Q: What surface of the target does this minibinder cover?

A: The target is a cysteine peptidase family C39 domain-containing protein from Thermaceae. The binder covers its N-terminal strand, a largely hydrophobic sheet face and an adjoining helix.

Q: The target sequence is MKAYRVDLEGLADYFRRGGLPVIGHVTKPQLHFLVIAGIVDPPGDGPAQVLLADPSWGRRIVPIEALVTEKGFSGVILLALPRSAAQMGRVRANQEAELSWALSRLRRLEALGGRWP

The starting binder is MKKLPPEEIKALFSEVVKSNSSSSGSKGVKDLSVSDDGDYLSISFRVKKKFKKQIEALFRFMAESDFELSPDDDGDDDFFIVRIDIDLEEDS

How certain is what follows?

A: All structures and outcomes here are computed predictions, plausible but not checked by measurement.

Q: The opening round mutates the binder with K3A+I9F+D87G. Loop residue K3 touches target K2 and Y4, I9 in the first helix touches target A3, and D87 pairs with target M1's backbone and forms a salt bridge with target K2. Which binds more strongly, variant or start?

A: The start, by prediction. The variant cannot be placed reliably on the target, so its contacts are unknown and no single mutation can be blamed.

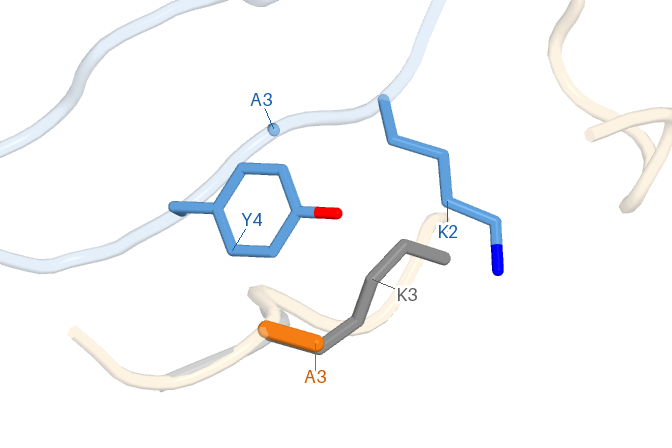
K3A beside target K2, A3 and Y4, with the old side chain gray, the new one orange and target residues blue. Each close-up shows one of several predicted models, with close polar atoms joined by dashes; the discussion ignores those that don't recur across predictions.

Q: E15, in the first helix, only grazes target L31. Does E15R improve binding?

A: No, predicted binding stays about the same. Arginine also just brushes L31, probably too peripheral for the charge reversal to matter.

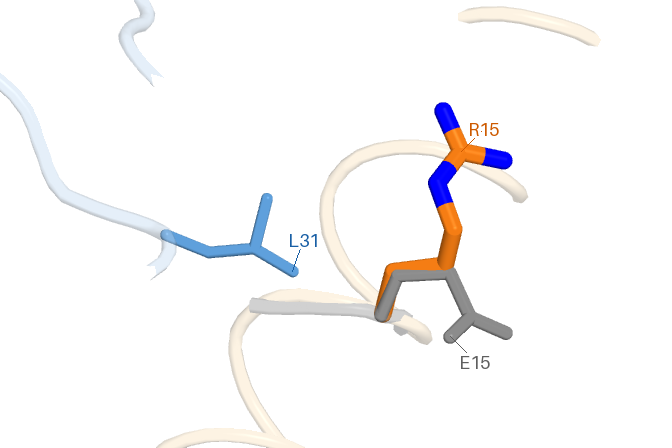
E15R near target L31.

Q: L12, in that helix, rests against target H25, F33 and V76. Is L12I bad news?

A: No, predicted binding rises, making this the current lead. Isoleucine keeps those partners, while binder V16 gains target L31 and H32, and binder L58 gains target L34, though some contacts elsewhere lapse. The branch nearer the backbone may seat the helix better.

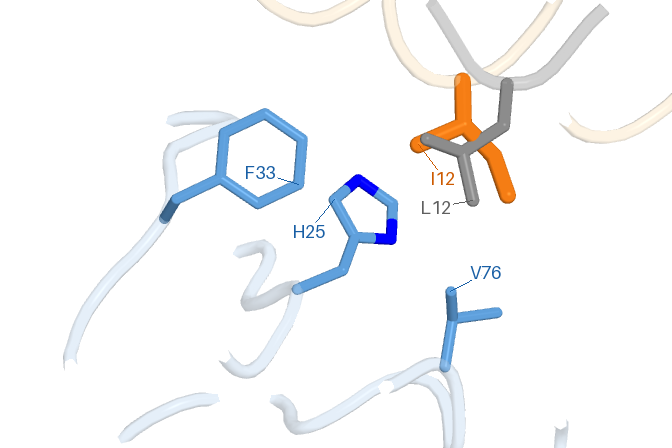
L12I against target H25, F33 and V76.

Q: How does F61W+A63P rank against the current lead? F61, in the second helix, touches target P21, V35, A53 and E98; A63, in the following loop, touches target A80 and P82.

A: The variant appears stronger in the model, and both mutations carry forward. Tryptophan adds target A37, and proline adds target L81 and V91. A larger ring may fill the hydrophobic patch while proline stiffens the loop, but their contributions cannot be separated.

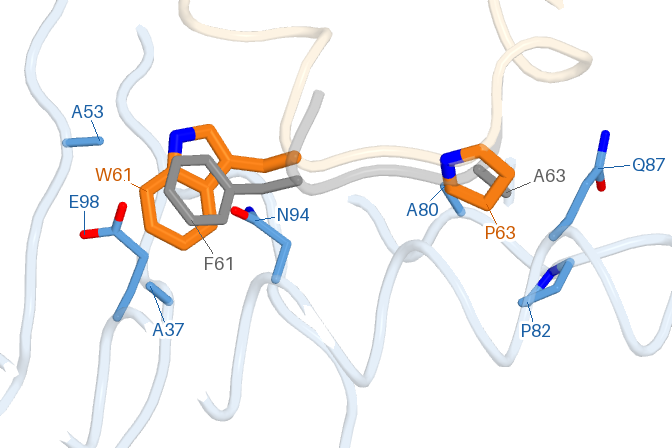
F61W+A63P among target A37, A53, A80, P82 and E98.

Q: Does W61Y+S65E help? W61 covers that patch, and loop residue S65 hydrogen-bonds to target R83 and Q87.

A: No, it is predicted to bind worse. Tyrosine keeps the same neighbors and hydrogen-bonds to target E98, but glutamate holds only Q87. Losing R83, shrinking the ring, or both could be responsible.

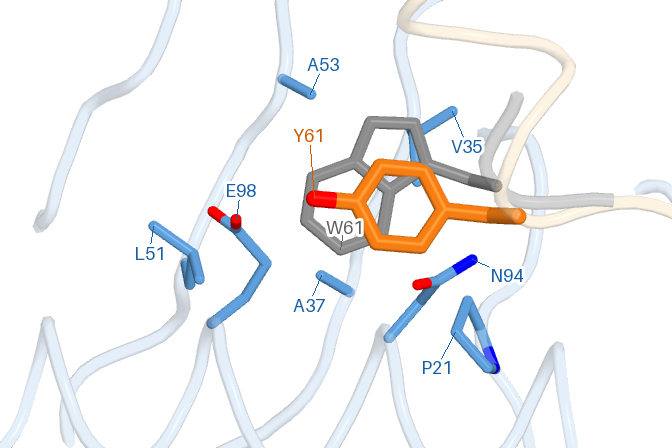
W61Y among target P21, V35, A37, A53 and E98.

Q: Is K2T+K3L+R60Q harmful? Binder K2 pairs with target R5's backbone, K3 touches target Y4 near the like-charged target K2, and R60, in the second helix, forms a salt bridge with target E98.

A: No, it is predicted to be neutral. Threonine keeps the backbone bond, leucine lies against target K2 and Y4, and glutamine trades the salt bridge for a backbone hydrogen bond with target R90. The bridge seems dispensable, unless gains offset it.

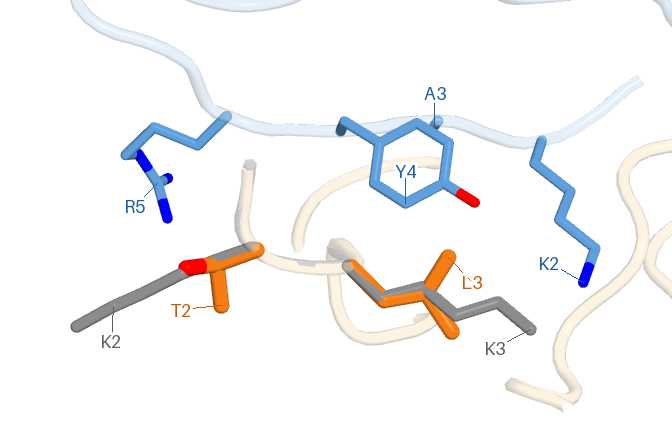
K2T+K3L along target K2, A3, Y4 and R5.

Q: A57, in the second helix, has no stable target contact. Which wins, A57M or the current lead?

A: The current lead is predicted to bind more strongly. Methionine reaches target P55, but binder N20 loses its hydrogen bond to target Q30. The extra bulk may shift the binder slightly.

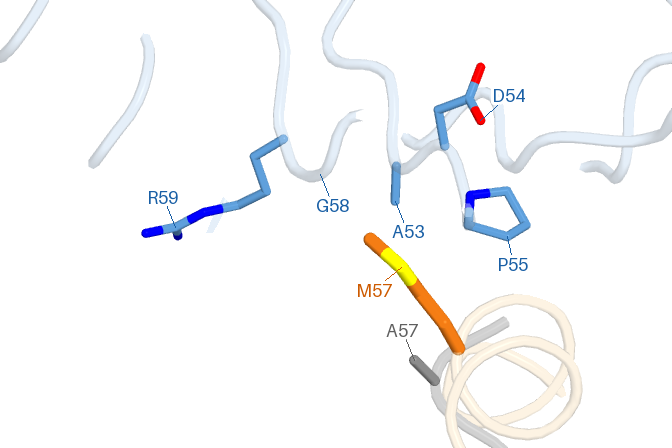
A57M near target A53, D54 and P55.

Q: Does S19A+W61Y+D78E bind better? S19, in the first helix, touches target L31, W61 covers its patch, and loop residue D78 has no lasting partner on the target.

A: No, computed binding is about the same. Alanine keeps L31 and glutamate stays uninvolved. Tyrosine loses target P21 but hydrogen-bonds to target E98, which may compensate here.

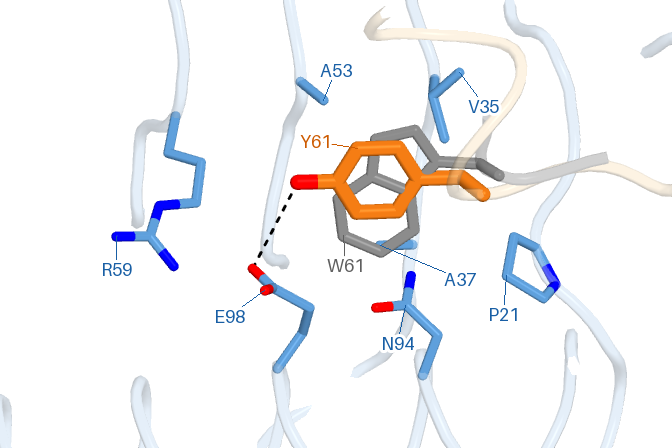
W61Y near target P21, V35, A37, A53 and E98.

Q: Is K2T+D85I bad news? Binder K2 and strand residue D85 make backbone bonds to target R5 and M1, respectively.

A: No, the prediction is neutral. Both bonds survive, and binder E89 adds a backbone hydrogen bond with target K2. Main-chain pairing probably explains the tolerance for different side chains.

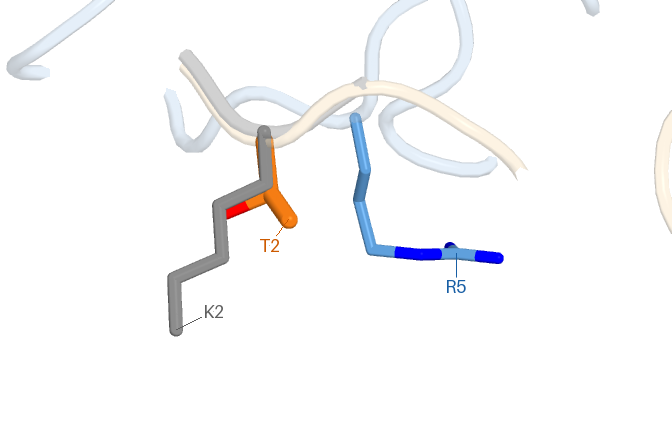
K2T beside target R5.

Q: How does Q54R+D87E rank? Q54, in the second helix, touches target P55; D87 pairs with target M1 and touches target K2.

A: It looks equivalent to the current lead in the model. Both replacements keep those contacts, so their added length apparently offers little.

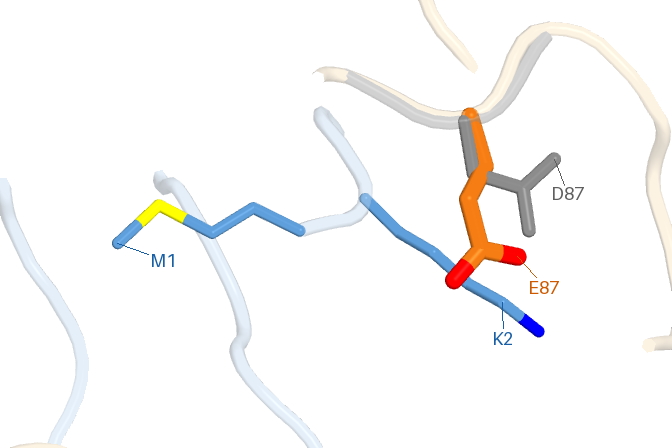
D87E beside target M1 and K2.

Q: I9 sits against target A3. Does I9K improve binding?

A: No, predicted binding is far worse. Lysine still touches A3, but binder I12 loses target F33, N20 loses target Q30, and Q54 loses target P55. A charge in this nonpolar spot probably unsettles the helix and the wider fit.

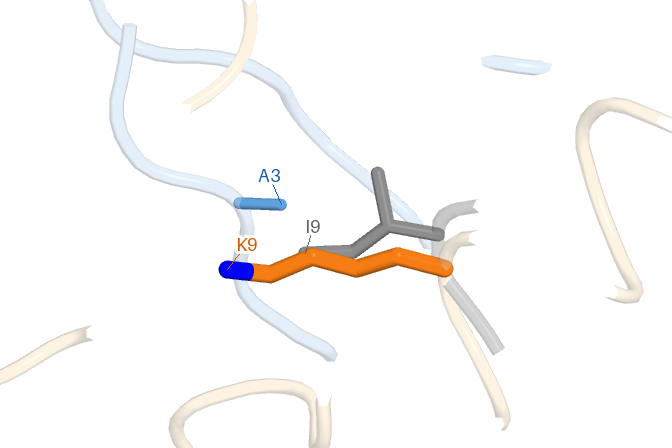
I9K beside target A3.

Q: Is I12F+E15L+D66I damaging? I12 touches target H25, F33 and V76, and E15 grazes target L31. Loop residue D66 touches target M1 and A80 and hydrogen-bonds to target L81's backbone.

A: Yes, predicted binding suffers badly. Phenylalanine keeps the same partners and leucine settles against L31, but isoleucine retains only A80. Binder F13, V16 and N20 also lose contacts. Crowding at position 12 or the lost hydrogen bond could explain it; neither is isolated.

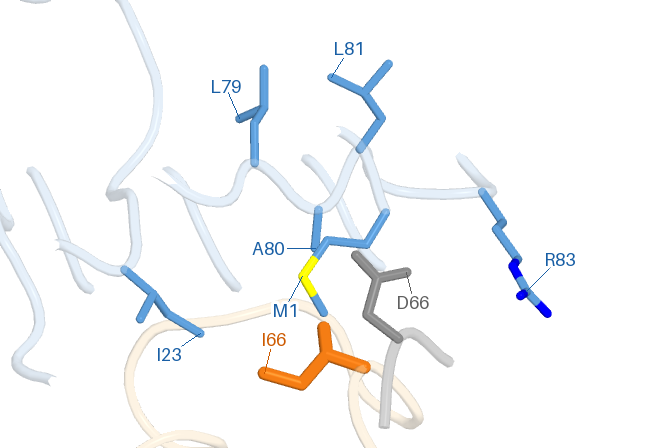
D66I near target M1, A80 and L81.

Q: How does E15G+Q54R+R60Q compare with the current lead? E15 skims target L31, Q54 touches target P55, and R60 bridges to target E98.

A: The variant is predicted to be stronger and becomes the current lead with all three mutations. Glycine still skims L31, arginine keeps P55, and glutamine has no stable partner. These contacts do not explain the gain. Q54R and R60Q each appear in earlier neutral combinations, but that does not isolate E15G.

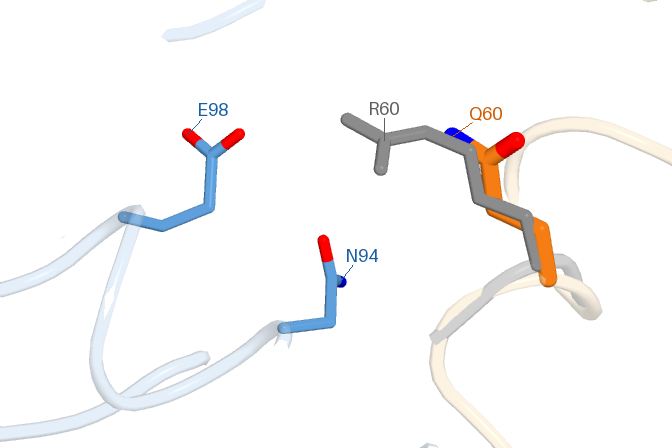
R60Q near target N94 and E98.

Q: Does W61Y+D87E+D91P help? W61 touches target P21, V35, A37, A53 and E98, and D87 lies along target M1 and K2. Loop residue D91 forms a salt bridge with target K2 and a hydrogen bond with target Y4.

A: No, it is expected to bind worse. Glutamate keeps its contacts, but proline loses both partners. Tyrosine exchanges A37 for target N94, and binder L58 loses target V35. Both polar anchoring and hydrophobic cover may suffer.

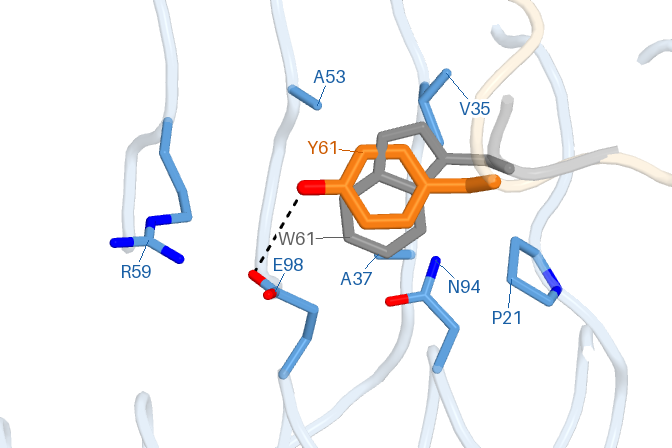
W61Y near target P21, V35, A37, A53 and N94.

Q: Is K2T+W61Y+D87E bad news? Binder K2 and D87 pair with target R5 and M1, while W61 covers its patch.

A: Yes, predicted binding falls. The backbone bonds persist, but tyrosine loses target P21 and A37 while gaining N94. Binder L58 loses target V35 and D91 loses its polar bonds, suggesting a looser fit.

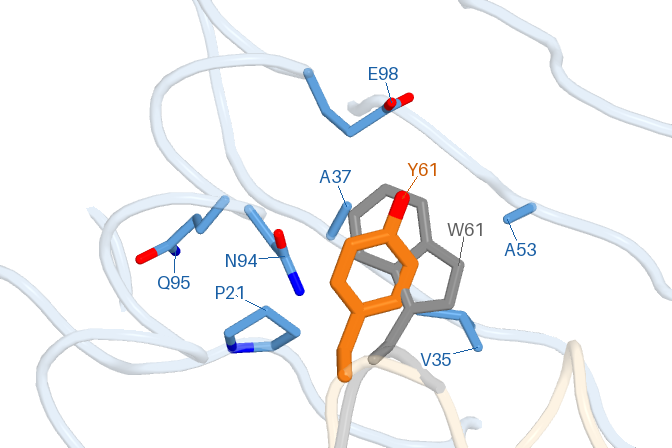
W61Y near target P21, V35, A37, A53 and N94.

Q: How does K3L+W61Y+M62A rank? K3 touches target Y4, W61 fills its patch, and loop residue M62 rests on target P21, V22, I23 and A80.

A: It and the current lead look equivalent in the prediction. Leucine touches target K2 and Y4, and alanine makes only glancing contacts. Tyrosine shifts to target P21, V91 and N94, hydrogen-bonding to N94. That rearrangement may offset the lost packing.

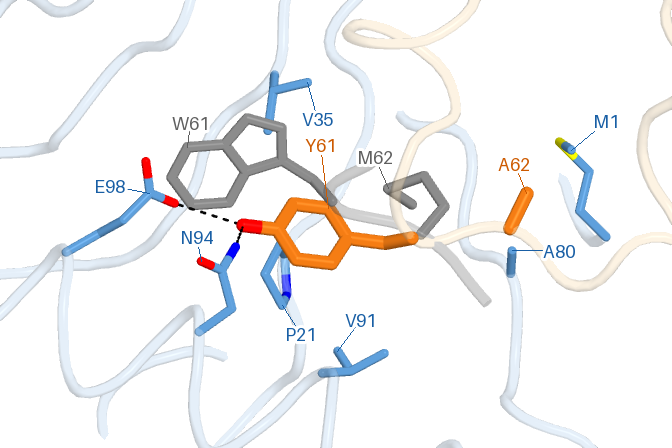
W61Y+M62A near target P21, A80, V91 and N94.

Q: Does W61Y+D87E alone bind better? Again, W61 covers the patch including target A37, and D87 lies along target M1 and K2.

A: No, predicted binding is worse. Glutamate keeps its contacts, while tyrosine swaps A37 for target N94; binder L58 loses target V35 and P63 loses target L81. Since D87E is tolerated alongside Q54R, the smaller ring is the likelier cause.

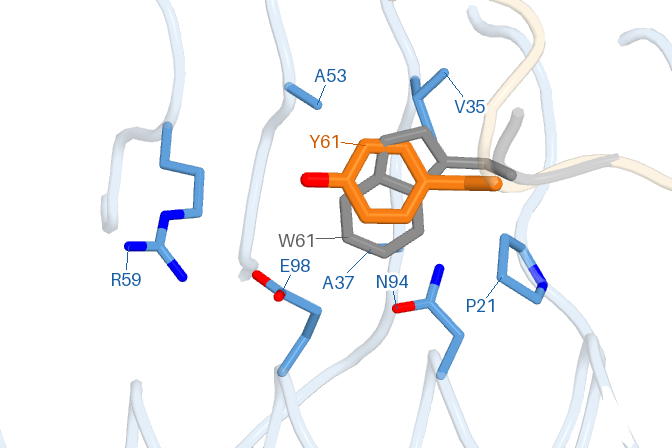
W61Y near target P21, V35, A37, A53 and N94.

Q: K3 touches target Y4 and sits near the positive target K2. Is K3E bad news?

A: Yes, binding suffers in the model. Glutamate keeps Y4 and forms a salt bridge with target K2, but binder D91 loses its bonds to both. The new acid may compete with D91 for the same lysine.

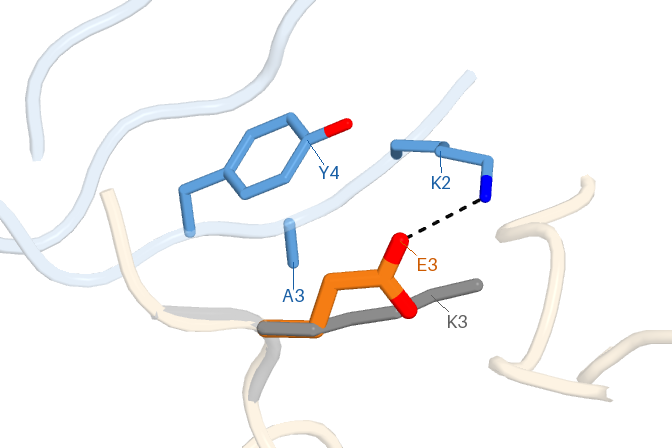
K3E beside target K2, A3 and Y4.

Q: How does S14A+W61Y+D87E rank? S14, in the first helix, has no stable target contact; W61 covers its patch and D87 lies along target M1 and K2.

A: The current lead is predicted to bind more strongly. Alanine stays uninvolved and glutamate keeps its contacts. Tyrosine again trades target A37 for N94, and binder L58 loses target V35, suggesting the same packing deficit.

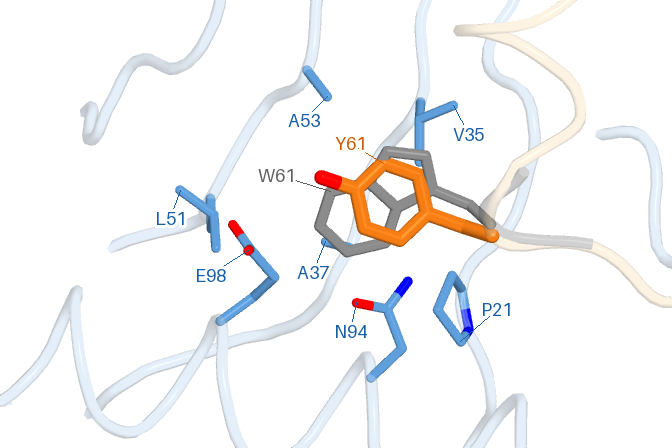
W61Y near target P21, V35, A37, A53 and N94.

Q: Which design is best overall?

A: The one carrying L12I+E15G+Q54R+R60Q+F61W+A63P, predicted to bind far better than the start, with a confidently modelled interface.

Its sequence is MKKLPPEEIKAIFSGVVKSNSSSSGSKGVKDLSVSDDGDYLSISFRVKKKFKKRIEALFQWMPESDFELSPDDDGDDDFFIVRIDIDLEEDS

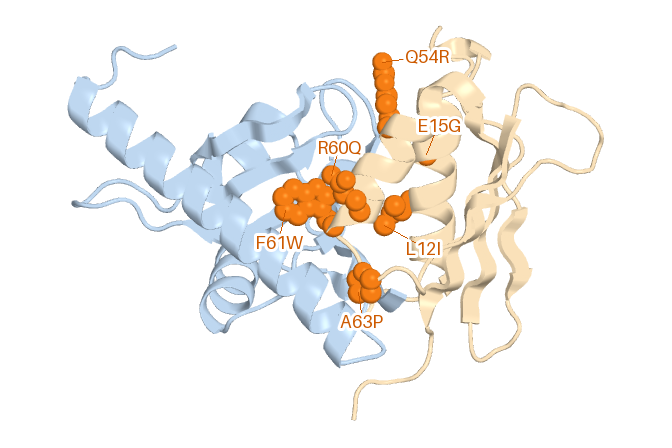
The final complex, with the target pale blue, the binder pale orange and side chains that differ from the start as orange spheres.

Q: What does this target want from a binder?

A: The predictions favor hydrophobic side chains that fit closely: binder I9 against target A3, I12 against target H25, F33 and V76, supported by binder F13 and V16, and W61 over target P21, V35, A37 and A53, beside binder L58 and P63. Tyrosine at 61, always tried with other mutations, at best breaks even.

They also favor backbone pairing with the target's N-terminal strand through binder positions 2, 4, 85 and 87. Polar anchors seem worth keeping: binder N20 with target Q30, S65 with target R83, D66 with target L81, and D91 with target K2 and Y4.

They disfavor lysine at binder position 9, methionine at 57 and glutamate at 3. A new contact or salt bridge can come with weaker predicted binding when established contacts are lost elsewhere.